Side-chain swaps in a nanobody directed at a Veillonella helix-turn-helix protein

The target is a DNA-binding helix-turn-helix protein from an unclassified Veillonella, or possibly one domain of it: MGTHLQSMESMPEYEEFCICLGRKIAWVRRCQGLSQKELSKRCGISPSYLAKIEGAKGSLGTSVQVLYLIAKTLQVDVATLVCHDEIDYQRVRMYKIKQRVMGYESNQLH

The binder is a 113-residue nanobody, which starts as: DVQLQASGGGSVQAGGSLRLSCVASQNIFRNYMMGWYRQVPGSQRERVALIMSRGTRYAGSVEGRFTISRDNAKNSIYLQMNNLKPEDSAVYYCRAERRSSYWGQGTQVTVSS

In silico complex, binder last:
């Protein structure tokens, strides 16, 4: 058997996808000078719900309808918000590792 | 990497017009936010105009006078500047942003009273 086929990349974990989505929304919003309050008002969602979407904290996912409204309000294609590449996911994975290390170190100090 | 080349600056009397151009080294307009910024010496760069896949936004000080546009076939964005005022004098930079910012080298605009 000659050269093995390169292993297939797995899909990102759903949590990783949600973090990337939230970061993209926050980035596009900030580039336009909009606060979370301003964006949420224009989308017809609560500021706390938008904050959960952008941070992916304790709440995973959002409806296609809400995603569409966010994209429309930000004047971008929905694809802009959901199109993530391997660099985007590597950054999320490094963030998650850093959070575990900081949590582990904190627990050991106590 | 994305390289941006800005041009079209110059000197003009107040009330005049200029058109700035920015050429990108590759077609990136669908997935990047493109825009124009300006800087007066000793100040921070300020946002002048943004072009998104479905719209544009302008700083209040230039709204109604400036128009950002793009030509995807030429990998270019433009800034049409009408009714120029002395306070519009600055170095103008184009920017492309997705995960990192890529800046053009800048083009000087000087508006005489």
């Amino acid at each position: 058997m000659g050269t093995h086929l390169q292993s297939m990349e797995s899909m990102p974990e759903y949590e990783e996808f949600c973090i990337c989505l939230g970061r993209k929304i926050a980035w596009v919003r900030r580039c336009q000078g909009l606060s979370q309050k301003e964006l949420s008002k224009r989308c017809g969602i609560s500021p706390s719900y938008l904050a959960k979407i952008e941070g992916a904290k304790g709440s995973l996912g959002t409806s296609v309808q809400v995603l569409y409204l966010i994209a429309k309000t930000l004047q971008v294609d929905v694809a802009t918000l959901v199109c993530h590449d391997e660099i985007d996911y590597q950054r999320v994975r490094m963030y998650k590792i850093k959070q575990r290390v900081m949590g582990y170190e904190s627990n050991q100090l106590h | 990497d994305v390289q941006l080349q800005a041009s079209g600056g110059g000197s003009v009397q107040a009330g005049g017009s200029l058109r700035l151009s920015c050429v990108a080294s590759q077609n990136i307009f669908r997935n990047y936010m493109m825009g124009w910024y300006r800087q007066v010496p000793g100040s921070q760069r300020e946002r002048v105009a943004l072009i998104m896949s479905r719209g544009t936004r302008y700083a209040g000080s230039v709204e109604g006078r400036f128009t950002i546009s793009r030509d995807n076939a030429k990998n270019s964005i433009y800034l049409q500047m009408n009714n120029l005022k002395p306070e519009d004098s600055a170095v103008y930079y184009c920017r492309a942003e997705r995960r990192s910012s890529y800046w053009g080298q800048g083009t000087q605009v000087t508006v005489s009273s």

Residues are numbered sequentially along each chain, without an antibody numbering scheme. In the starting model, binder M33 in CDR1 and E97 in CDR3 rest on a target helix bearing W27 and C31. CDR2 lies along target Q32 and the loop Q75, V76 and D77, while binder R98 and R99 in CDR3 face target D85, I87, D88 and R91. All structures and binding effects here are computed, not measured. Each mutant is compared with the baseline, the best design up to that point.

Were the binder to take on M to Y at position 33 and R to K at 98, predicted binding would fall. M33 lies against target W27, V28 and C31, and R98 forms a salt bridge with target D85. The mutant cannot be placed reliably, so its contacts are unknown. The ring may be too bulky or the lysine too short.

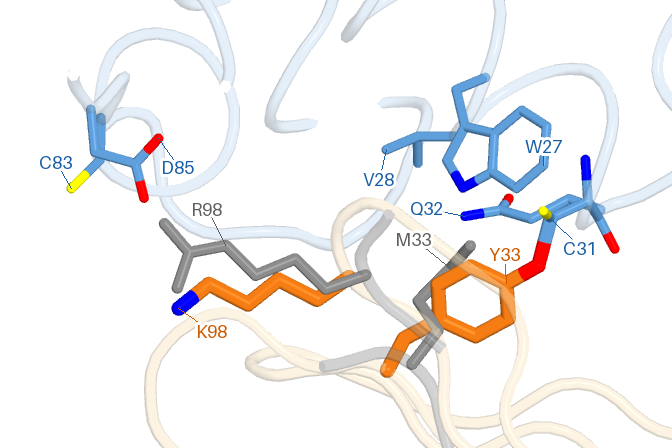
M to Y at 33 and R to K at 98 near target W27, C31 and D85, with old side chains gray, new ones orange and target residues blue. In every panel, a dashed line is a polar contact in that particular model; the text goes by what most predictions agree on, which may be fewer bonds.

With T to A at position 56, predicted binding goes up. Both side chains only graze target Q75, and a salt bridge appears elsewhere, between binder R98 and target D88. The local contacts do not explain the gain. A56 enters the baseline.

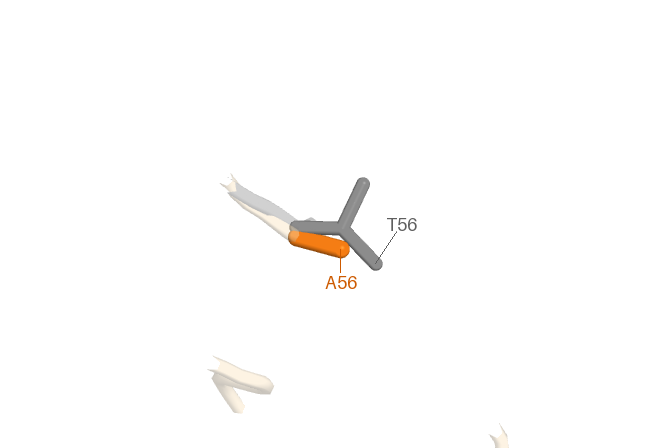
T to A at 56, with no target residue near enough to draw.

For S to G at position 53 with E to D at 97, the computed effect is strongly unfavorable. S53 hydrogen-bonds to both the backbone and side chain of target D77, while E97 brushes target W27 and C31. No dependable complex emerges. Losing the serine hydroxyl is a plausible cause, although the swaps are not separated.

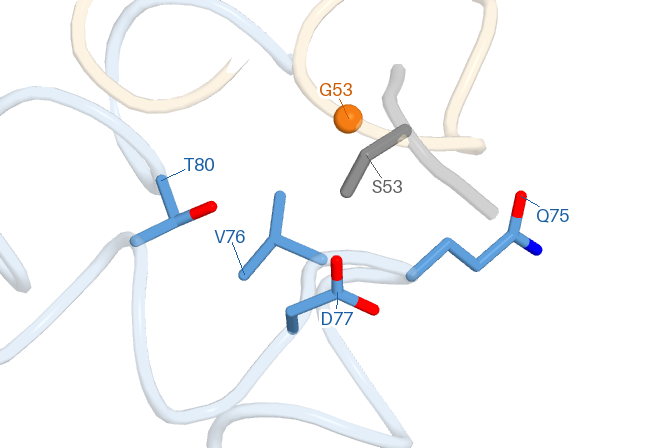
S to G at 53 beside target V76, D77 and T80.

Swapping L to G at position 50 and R to Y at 99 would bring a large predicted loss. L50 rests on target Q32, and R99 pairs with target D85 and D88. The mutant removes both the leucine side chain and the positive charge, and its placement is uncertain.

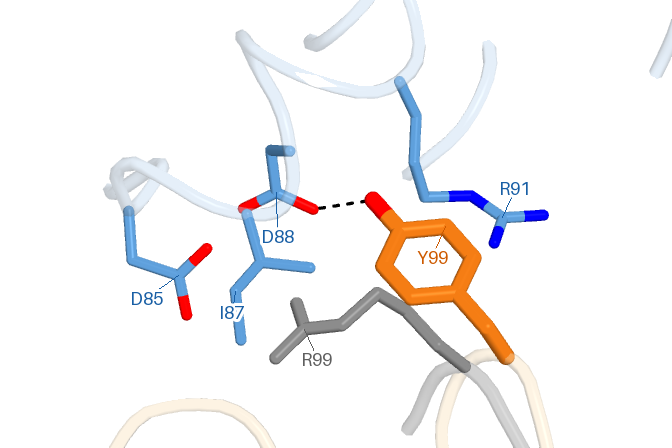
R to Y at 99 near target D85, I87, D88 and R91.

With M to I at position 33 and R to Y at 99, modelled binding rises. I33 keeps the packing on target W27, V28 and C31. Y99 gives up the salt bridges but lies against target W27, I87, D88 and R91 and hydrogen-bonds to D88. A neutral ring may suit this patch because it avoids repulsion from R91. Both swaps are kept, and the tolerance of Y99 casts suspicion on G50 in the previous mutant.

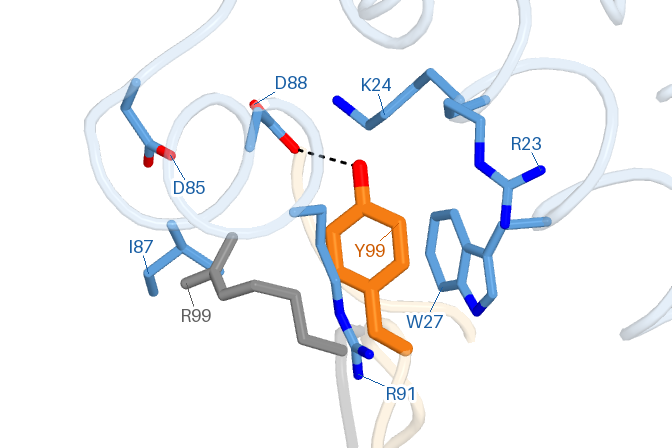
R to Y at 99 among target W27, I87, D88 and R91.

The predicted effect of R to V at position 54 with R to P at 98 is highly unfavorable. R54 runs along the target loop and pairs with D77, while R98 bridges target D85 and D88. Neither replacement can form a salt bridge, proline also constrains the backbone, and the model finds no convincing fit.

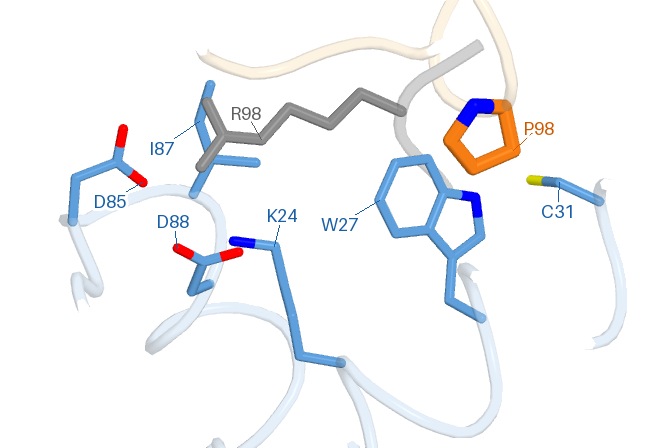
R to P at 98, overlaid on the baseline pose near target W27, D85 and D88.

Were the binder to take on R to W at position 54 alone, predicted binding would drop sharply. Arginine packs along target Q75, V76 and D77 and offers D77 a countercharge. With tryptophan the complex is poorly defined, perhaps because the broad, rigid indole fits this loop badly.

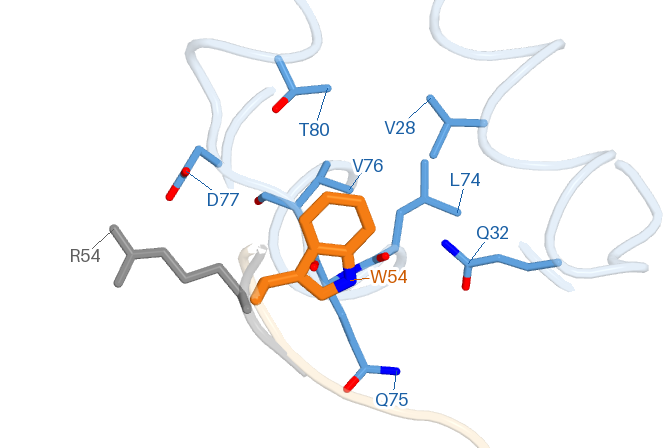
R to W at 54, overlaid on the baseline pose beside target Q75, V76 and D77.

With R to N at position 30, N to H at 31 and M to V at 52, computed binding goes down. N30 loses the arginine's contacts with target A79 and T80, and H31 touches the target only lightly, as N31 does. The shorter V52 keeps target Q75 and V76 but no longer reaches Q32. Binder R98 and Y99 also leave target W27.

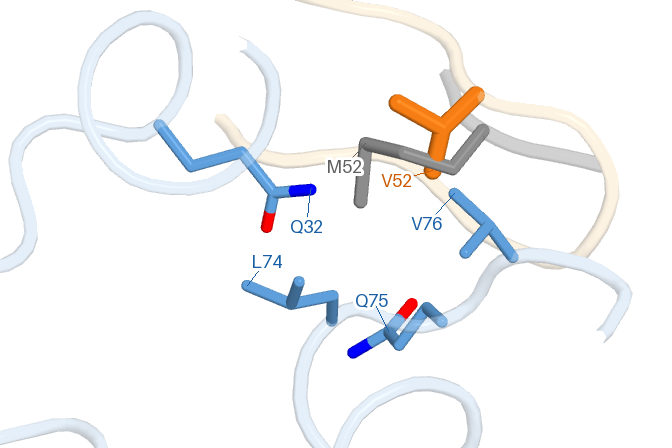
M to V at 52 near target Q32, Q75 and V76.

For just N to H at position 31 and M to V at 52, the predicted effect is unfavorable. V52 again falls short of target Q32, H31 stays peripheral, and binder S53 loses its bond to the target D77 side chain. This pair therefore does harm even with R30 in place.

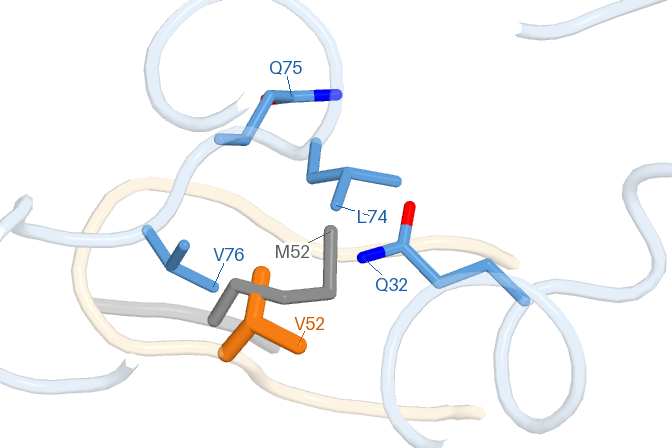
M to V at 52 beside target Q32, L74, Q75 and V76.

Swapping S to R at position 53, G to Y at 55 and E to Q at 97 would cause a steep predicted loss. S53 bonds to target D77, G55 skims Q75, and E97 rests on W27 and C31. The mutant has no reliable placement. Crowding at the loop is possible, but no single swap can be blamed.

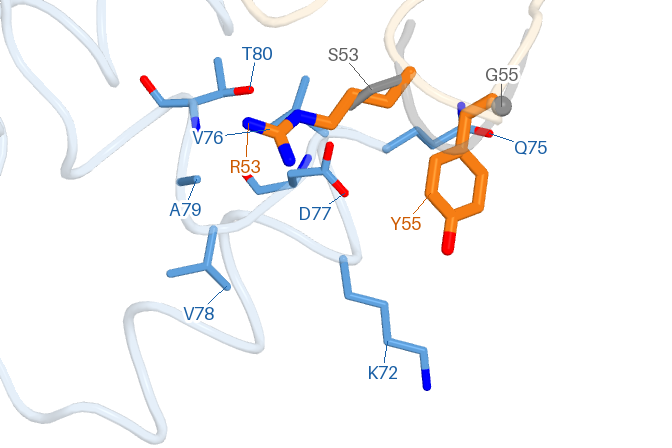
S to R at 53 and G to Y at 55, overlaid on the baseline pose along target Q75, V76 and D77.

With I back to M at position 33 and R to K at 54, modelled binding falls markedly. M33 touches the same target residues as I33. K54 keeps the backbone bond to target Q75 and the salt bridge to D77, but stops packing against D77. Binder R30 loses its bond to target T80, and R98 leaves W27. These modest changes hardly explain so large a loss.

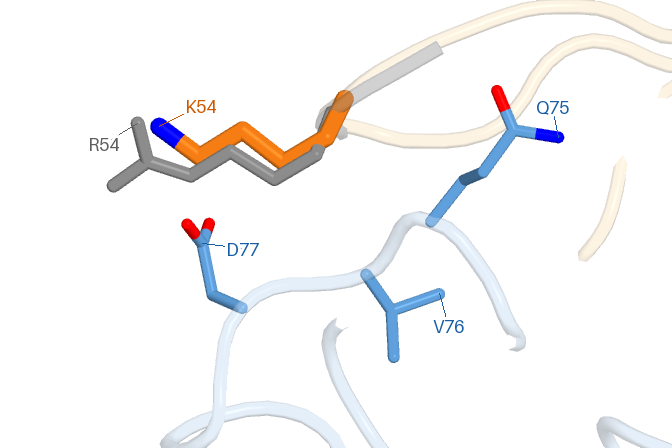
R to K at 54 beside target Q75, V76 and D77.

The computed effect of R to Y at position 54 alone is unfavorable. Tyrosine preserves the loop packing and the backbone bond to target Q75, but replaces the D77 salt bridge with a hydrogen bond. Binder S53 also loses its bond to the D77 backbone. Either change could account for the decline.

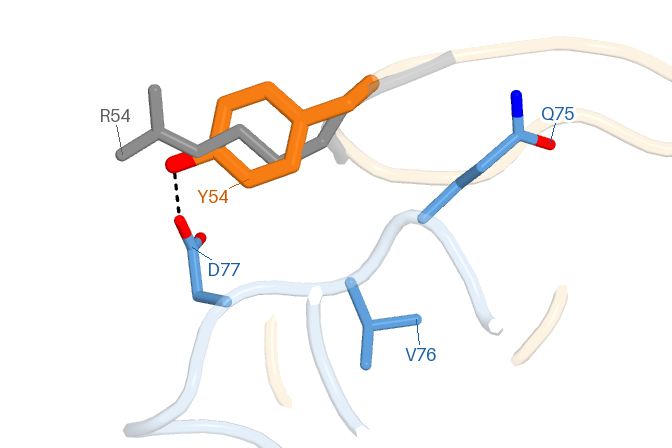
R to Y at 54 beside target Q75, V76 and D77.

Were the binder to take on F to Y at position 29, R to Y at 54 and G to Y at 55, predicted binding would improve. Position 29 makes no lasting contact with either side chain, and Y54 still lines the loop. Y55 now lies against target Q32 and Q75 and adds a backbone bond to Q75. Binder R30 and N31 gain bonds to target K24, while binder R47 loses its bond to C31. Since Y54 alone does worse, the gain needs at least one companion swap, most plausibly Y55. All three are carried forward.

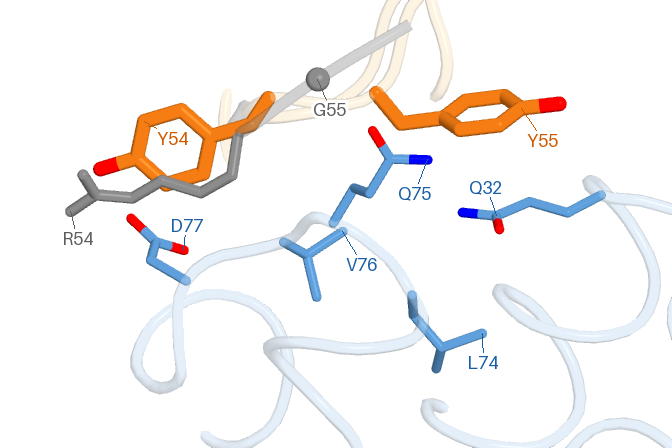
R to Y at 54 and G to Y at 55 against target Q32, Q75, V76 and D77.

With R to A at position 57 and Y to H at 99, predicted binding goes down sharply. R57 only brushes target Q32, whereas Y99 covers I87 and R91 and bonds to D88. The resulting complex is uncertain. Histidine may be too short to do the tyrosine's work, though A57 could contribute.

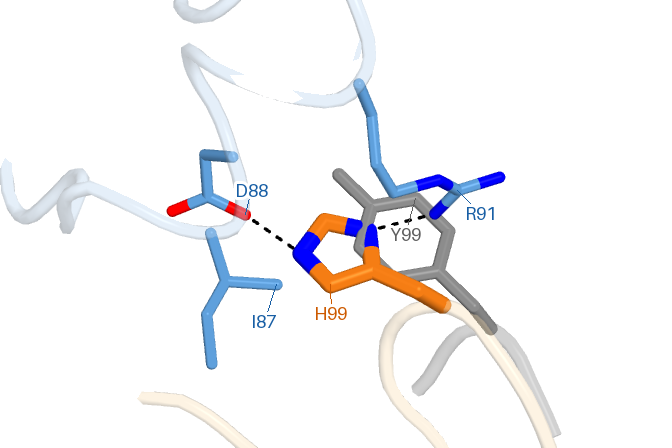
Y to H at 99 near target I87, D88 and R91.

For Y to I at position 32, I to T at 33 and S to V at 53, the modelled effect is strongly unfavorable. Y32 grazes target W27, I33 packs against W27 and C31, and S53 bonds to the D77 backbone. No trustworthy fit results. Threonine brings polarity to a hydrophobic contact and valine lacks a hydroxyl, so either may be costly.

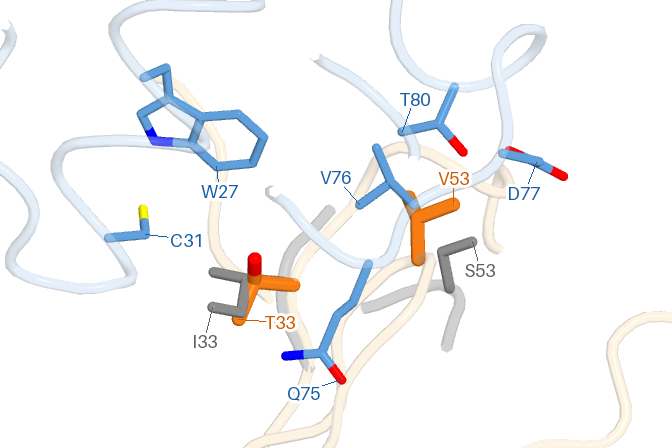
S to V at 53 and I to T at 33, overlaid on the baseline pose near target W27, C31, V76 and D77.

Swapping R to N at position 30 and M to V at 52 would raise predicted binding. N30 gives up a salt bridge to target D77 but keeps contact with K24, A79 and C83 and bonds to both the backbone and side chain of T80. V52 drops the methionine's packing on target W27 and V28 and makes only light contacts. Binder Y54 gains a bond to target D77, and R57 one to the Q32 backbone. Both swaps are kept. Their earlier losses came alongside H31 and before the tyrosines at 29, 54 and 55, so context appears to matter.

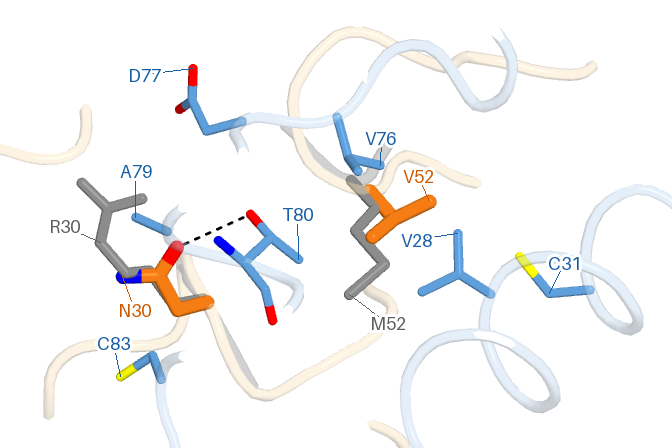
R to N at 30 and M to V at 52 near target C31, V76, A79, T80 and C83.

With R to K at position 57 and R to L at 98, computed binding drops steeply. R57 bonds to the target Q32 backbone, and R98 bridges D85 and D88 while resting on I87. The mutant cannot be positioned with confidence. Leucine could meet I87 but would probably leave both acids unpaired.

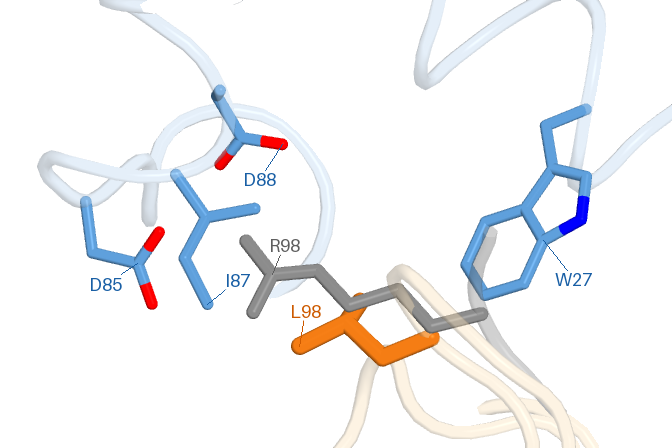
R to L at 98, overlaid on the baseline pose near target D85, I87 and D88.

The predicted effect of S to R at position 53 with Y to R at 99 is highly unfavorable. The binder adopts a different pose, with R53 meeting target Q75 instead of V76 and D77, and R99 meeting A79 instead of I87, D88 and R91. The long, charged side chains seem to fit the baseline arrangement poorly.

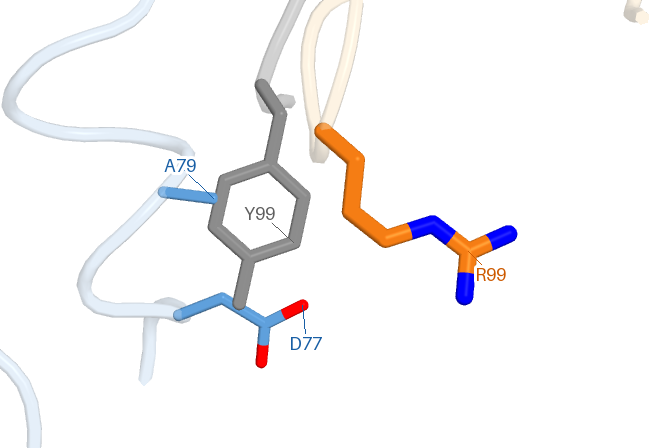
Y to R at 99 near target D77 and A79, with the baseline binder overlaid on the mutant's pose.

Were the binder to take on I to K at position 33 and R to N at 98, predicted binding would be far weaker. Lysine puts a charge where isoleucine meets target W27 and C31, and asparagine cannot form the salt bridges to D85 and D88. No credible complex is obtained, and either swap may be responsible.

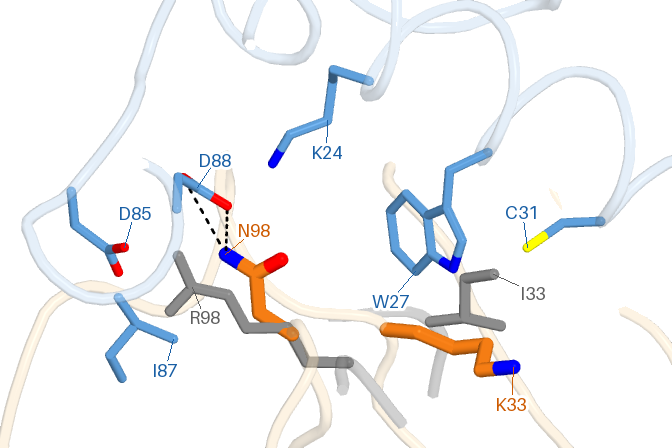
R to N at 98 and I to K at 33 near target W27, C31, D85 and D88.

The best design carries Y29, N30, I33, V52, Y54, Y55, A56 and Y99. Its modelled interface is confident, and it is predicted to bind far better than the start: DVQLQASGGGSVQAGGSLRLSCVASQNIYNNYIMGWYRQVPGSQRERVALIVSYYARYAGSVEGRFTISRDNAKNSIYLQMNNLKPEDSAVYYCRAERYSSYWGQGTQVTVSS

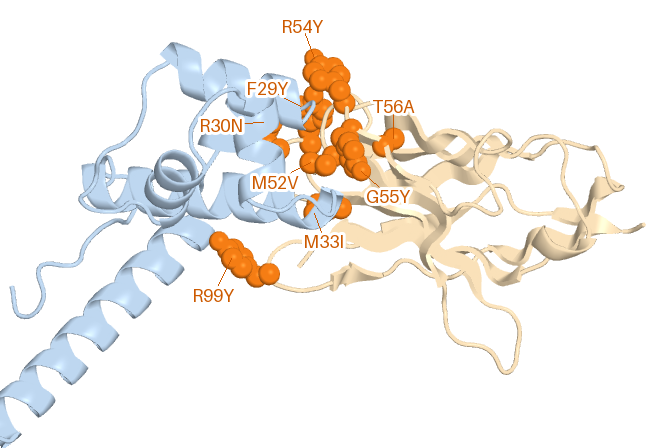
The final complex, with the target pale blue, the binder pale orange and side chains that differ from the start as orange spheres.

Against this target, the predictions favor a compact hydrophobic residue at binder position 33 for target W27 and C31, and asparagines at 30 and 31 to bond with T80 and K24. Along the target loop from Q75 to D77, they favor a small hydroxyl at 53 and tyrosines at 54 and 55, with Y54 succeeding only in combination. R57 supplies a bond to the target Q32 backbone. In CDR3, they favor arginine at 98 for target D85 and D88, beside tyrosine at 99 for I87, D88 and R91.

The predictions disfavor tryptophan at 54 and, on the weaker evidence of combined swaps, histidine at 31, polar or aromatic residues at 33, glycine at 50, and any replacement tried for S53, E97 or R98. Swaps at 30, 52 and 54 appear in both gains and losses, so each is best judged together with its neighbors.